Designing a nanobody against an archaeal DUF2267 protein

The target is an archaeal DUF2267 domain-containing protein, or possibly one domain of it. Its binding site is almost entirely helical.

Target sequence: MVSYTEKQVAMVSAVSEVLRLRKTMGAMTPEEMMRDLTKFLRYTDKEELKVLMVAAASKALSLITKTPGLRDKEVMGMIVQEMPDMISDVEANLR

Starting nanobody: QVQLVESGGGLVQPGGSLRLSCAASGFQSSYNLMAWFRQAPGKEREGVSWLFEDLDDTTYVDSVKDRFTISRHNANNTVYLQMNMLKPEDTAIYYCAAKKYLIDRNPIIALLYWGQGTQVTVSS

Modelled complex:
């Protein structure tokens, strides 16, 4: 089974990668960032972790797209605050 | 191989403070993530404080926000957790964790390193 710790680490790692890509590459569109992140997903074979990573990364991309002035701390803080709800939602929707 | 060793735990009265330390040894590369987790009796281990090296940033779960501060002293490769205004619900074993984030053939999730934990007890 996937532990709560593994879920948290996977989600913050995915968000951290989104923020790093924005900071270091500059010109990437959200679509380009998501394609680049799919390379990250192959580092785990656990489907629940993949779903959580995509959900967290998508949320982070949505935040930075809608409010480009958000600092990295603000984006990550919002994800960490929402993490329990996001985990519960994914658990409820496992296929 | 990397080893993380926590220290600084103990018994403290509500409202008190403790400073936890996490010393890394055998360490030859930087980590993208340093974090403190805690496990209260009968509960799952949960992350409470996060330090993102590449972002030069810190984040906290709501239950410890404004009371806990994570920091890193690069000179001695040590991560700290300053815990203020401690409450009985903060009672737990606290674990330091580090995640090496490298884009190569190895699973990134599998590179998580843990300490053995230090007990924090908040009791009147």

All structures, and all gains or losses in binding, are computed rather than measured. Each variant makes swaps in the working design, the best nanobody so far, and is compared with it. Numbering is sequential along each chain, not by an antibody scheme.

1. Problem: What does L55I do in CDR2? Solution: It is expected to reduce affinity. Leucine packs against the target's S16, L19 and D72. Isoleucine keeps only L19 and adds a backbone hydrogen bond to the target's K23. Branching nearer the backbone may fit this surface less well.

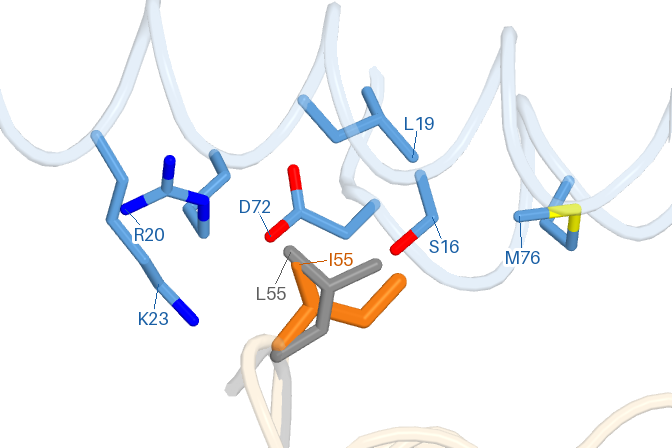
L55I, with the old side chain gray, the new one orange and target residues, including S16, L19 and D72, blue. Throughout, dashed lines are the polar contacts of just the one model drawn; the discussion ignores those that don't recur across predictions.

2. Problem: How does I108Y in CDR3 fare? Solution: Affinity is expected to fall. Isoleucine has no steady contact, and tyrosine only grazes the target's Y43 and T44, apparently adding bulk with little packing.

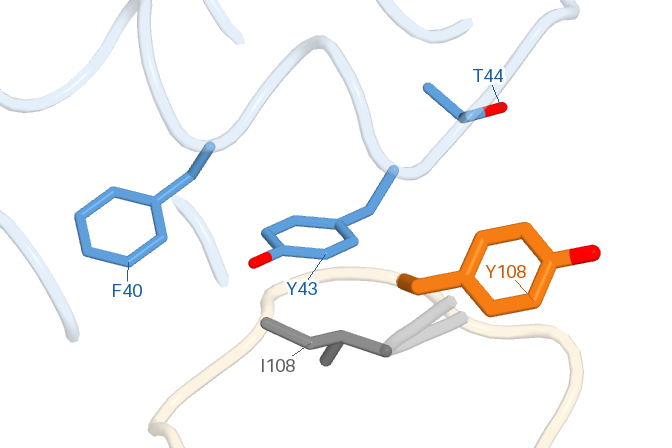
I108Y beside the target's F40, Y43 and T44.

3. Problem: What follows from Y101W in CDR3? Solution: A large reduction in affinity is expected. Tyrosine has no lasting target contact, and with tryptophan the complex cannot be modelled reliably, so contacts offer no explanation.

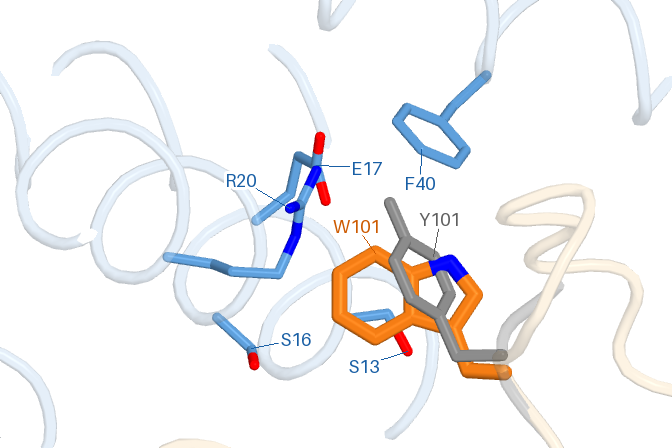
Y101W near the target's S13, S16, E17, R20 and F40.

4. Problem: What is the effect of D57F in CDR2? Solution: It is expected to enhance affinity. Aspartate packs on the target's K73 and hydrogen-bonds to its backbone. Phenylalanine gives up that bond but lies against the target's L19, D72, K73 and M76. The ring probably suits the nonpolar leucine and methionine, and it removes a negative charge near the target's D72. D57F joins the working design.

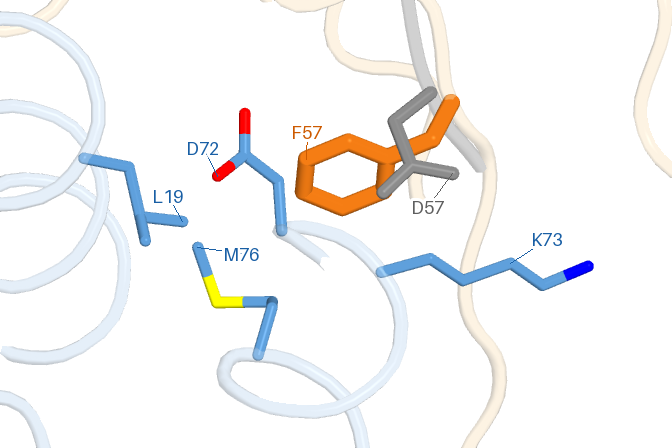
D57F with the target's L19, D72, K73 and M76.

5. Problem: How do D104T and A110I fare together in CDR3? Solution: The pair is expected to reduce affinity. D104 brushes the target's F40 and Y43, whereas neither new side chain holds a contact. The nanobody shifts, and its D54 forms a salt bridge with the target's R20, but its K99 and I103 lose packing on the target's V9, S13 and E17. Neither swap can be singled out here.

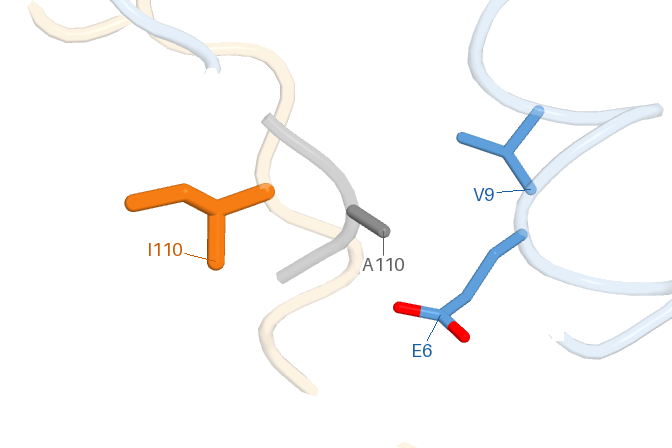
A110I near the target's E6 and V9.

6. Problem: What about A110I alone? Solution: Lower affinity is expected. Alanine has no steady contact, while isoleucine reaches the target's F40 and Y43, and the binder's Y101 also meets F40. The nanobody shifts, however, and its V61, K99 and I103 come off the target's V80, V9 and S13, respectively. Those losses may outweigh the new packing.

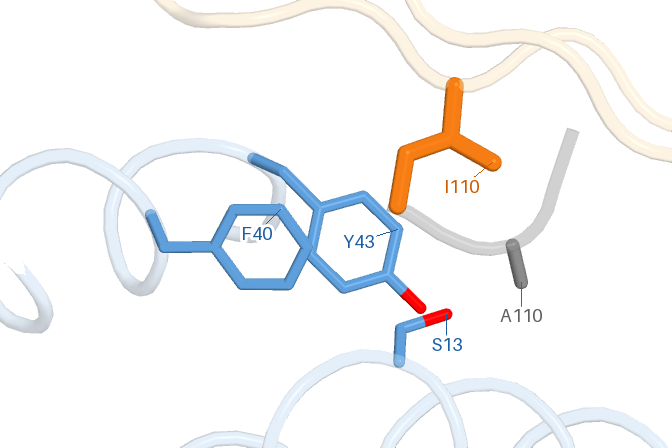
A110I with the target's S13, F40 and Y43, the old binder superimposed on the new pose.

7. Problem: What does N106D do in CDR3? Solution: Predicted affinity is essentially unchanged. Both side chains skim the target's Y43, so the charge probably matters little. The binder's I109 gains packing on the target's A10 as K99 loses the target's V9. The working design keeps N106.

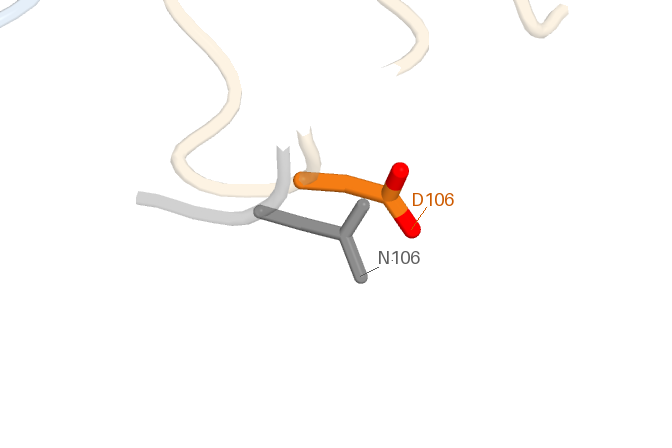
N106D, with no target residue close enough to draw.

8. Problem: How does Y101I compare? Solution: This swap is expected to reduce affinity. Unlike tyrosine, isoleucine packs on the target's F40, and the binder's D54 pairs with the target's R20, but I103 leaves the target's S13. Tyrosine may help shape CDR3 without itself holding the target.

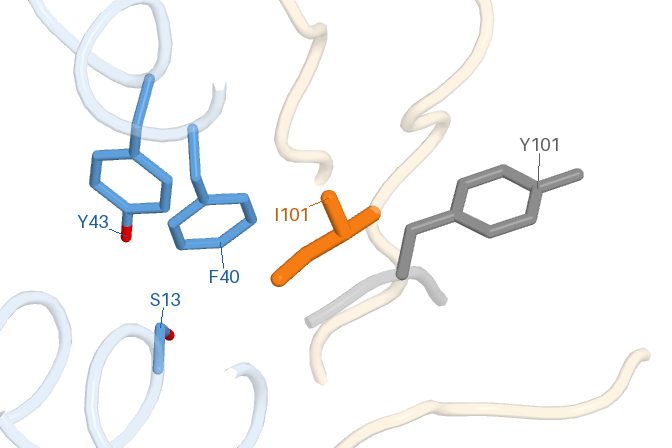
Y101I beside the target's S13, F40 and Y43.

9. Problem: What comes of combining I103D and N106S in CDR3? Solution: Together they are expected to enhance affinity greatly. I103 packs on the target's S13, E17 and F40, whereas aspartate only grazes F40. Serine, like asparagine, skims the target's Y43. The binder's L102 now packs on the target's S13 and F40, and L112 on its V9, although V61 leaves its V80. The benefit may come from resettling these leucines, but neither swap is tested alone. Both enter the working design.

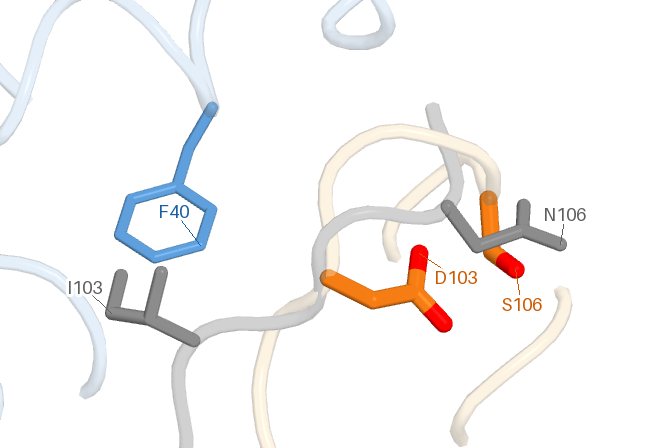
I103D and N106S with the target's F40, the old binder superimposed on the new pose.

10. Problem: What happens with F57Q and S106W? Solution: Affinity is expected to drop sharply. Glutamine replaces the ring covering the target's L19, D72, K73 and M76, and tryptophan replaces a small residue skimming its Y43. No dependable pose emerges, and either swap could be responsible.

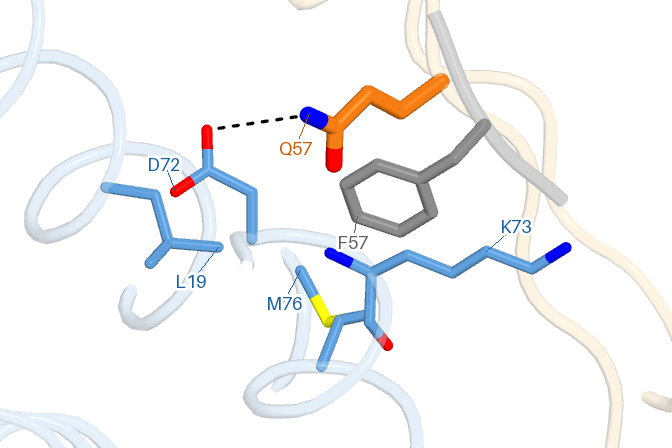
F57Q with the target's L19, D72, K73 and M76.

11. Problem: How does T58Q in CDR2 fare with D104M in CDR3? Solution: This variant is expected to reduce affinity. Either residue at 58 only brushes the target's K73. D104, by now salt-bridged to the target's R42, gives way to a methionine packing on the target's A14, E17, L37, F40, L41 and M53. The binder's L102 trades the target's F40 for S16 and R20, D54 pairs with that R20, and L112 loses the target's V9. Losing the R42 bridge and displacing the leucines may be costly, though the swaps are not separated.

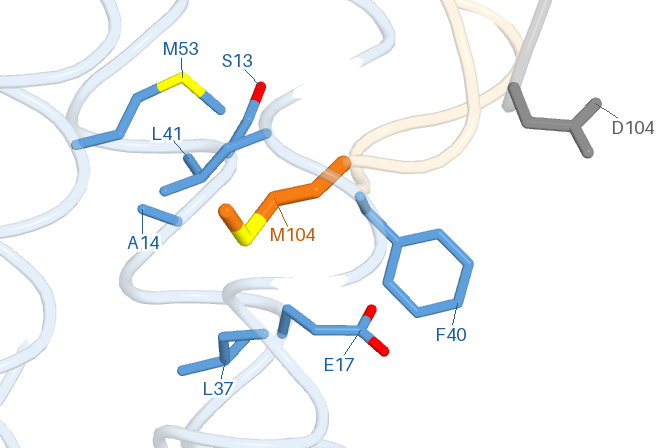
D104M among the target's A14, E17, L37, F40, L41 and M53, the old binder superimposed on the new pose.

12. Problem: What does A110I do in the current working design? Solution: A large loss of affinity is expected. Neither side chain holds a target contact, so the interface does not explain it.

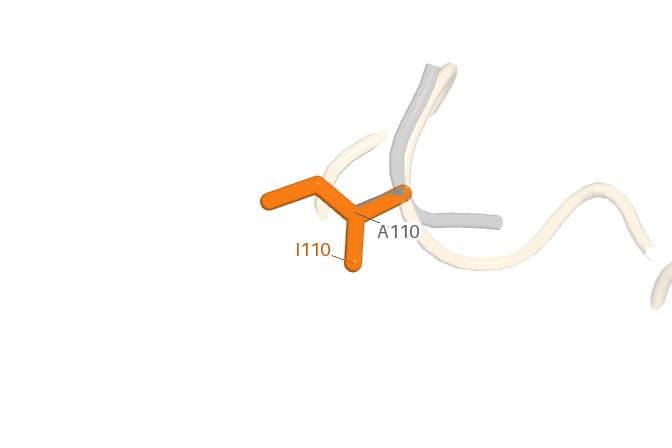
A110I, with no target residue near enough to show.

13. Problem: What results from L55S in CDR2 with S106G in CDR3? Solution: The expectation is reduced affinity. Serine at 55 exchanges packing on the target's S16 and L19 for hydrogen bonds to its K23 and D72. Glycine, like serine at 106, hardly meets the target's Y43. L55I also loses the S16 contact, suggesting that leucine's fit matters, although glycine could contribute.

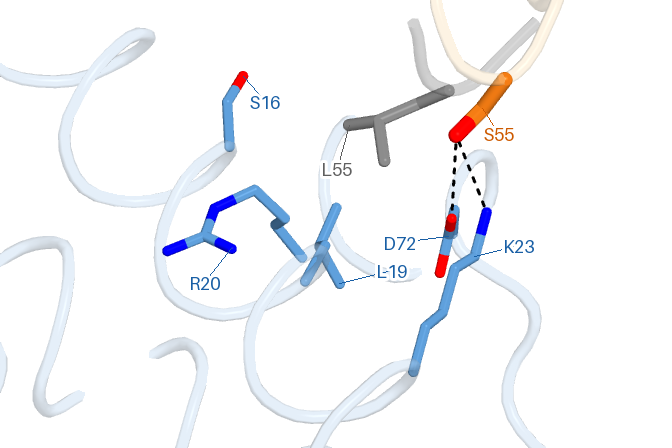
L55S with the target's S16, L19, K23 and D72.

14. Problem: What is the effect of D103S? Solution: It is expected to reduce affinity greatly. Aspartate's light touch on the target's F40 disappears, and the binder's L102 and L112 lose the target's S13 and V9. New contacts from the binder's D54, T59 and V61 to the target's R20, M76 and V80 apparently cannot compensate. Aspartate may help position the loop.

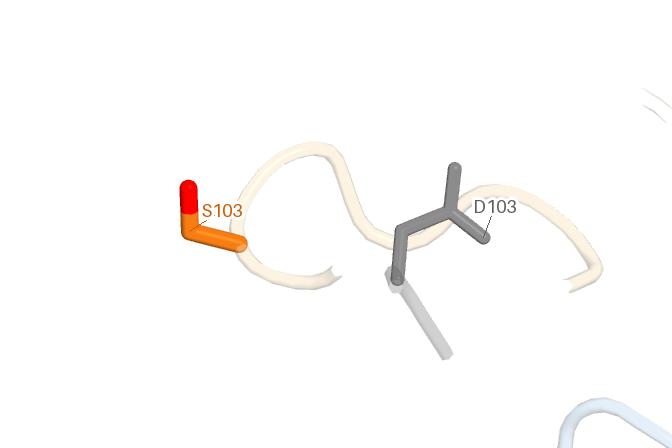
D103S, with the old binder superimposed on the new pose and no target residue close enough to draw.

15. Problem: How does Y101I fare in this working design? Solution: Much lower affinity is expected. Neither residue holds the target, yet the binder's K99 loses the target's V9, and L102 loses its S13 and F40. The binder's D54, T59 and V61 gain the same contacts as with D103S. An indirect role for tyrosine would fit all the swaps at 101.

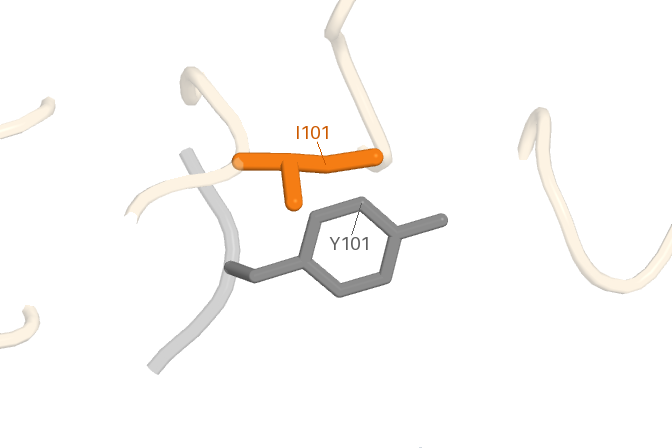
Y101I, with no target residue within drawing range.

16. Problem: What does D103F do? Solution: The swap is expected to reduce affinity steeply. Where aspartate grazes the target's F40, phenylalanine packs on its S13, E17, L37, F40 and M53. However, the binder's L102 loses that F40, and L112 loses the target's V9. As with serine, disturbing the leucines is a plausible cause.

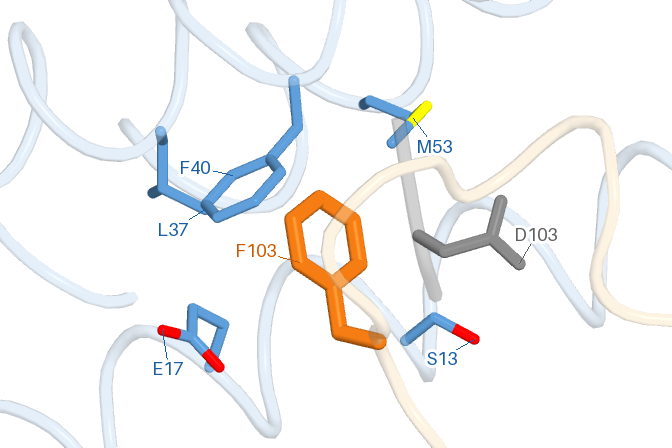
D103F with the target's S13, E17, L37, F40 and M53, the old binder superimposed on the new pose.

The best design is variant 9, carrying D57F, I103D and N106S. Its interface is confidently modelled, and its predicted affinity is far above the starting nanobody's.

Final sequence: QVQLVESGGGLVQPGGSLRLSCAASGFQSSYNLMAWFRQAPGKEREGVSWLFEDLDFTTYVDSVKDRFTISRHNANNTVYLQMNMLKPEDTAIYYCAAKKYLDDRSPIIALLYWGQGTQVTVSS

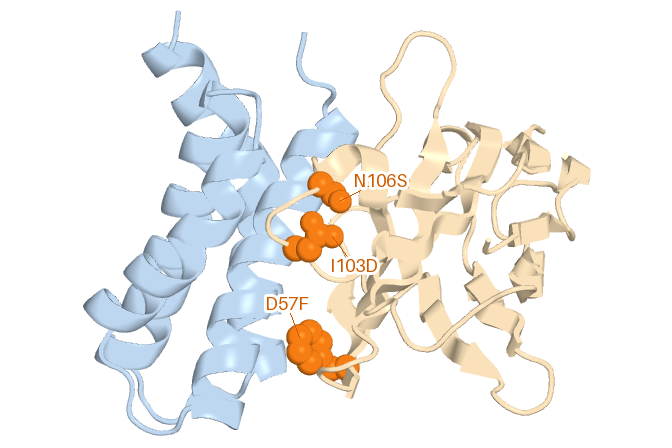
The final complex, with the target pale blue, the binder pale orange and side chains that differ from the start as orange spheres.

In CDR2, the predictions favor an aromatic ring at 57 over the target's L19, D72, K73 and M76, and leucine at 55 against its S16 and L19. The binder's W50 and F52, never varied, cover the target's V12, while the framework meets its Y4, T5 and Q8.

In CDR3, they favor keeping the binder's L102 on the target's S13, E17 and F40, K99 on its V9 and S13, L112 on its V9, and acidic D104 paired with its R42. The binder's Y101, D103 and small A110 are preferred despite little direct contact.

They disfavor tyrosine at 108 and hydrophobic swaps that reach the target's F40 at the expense of existing packing. Extra contacts alone are a poor guide: every variant that gains the salt bridge from the binder's D54 to the target's R20 is expected to lose affinity.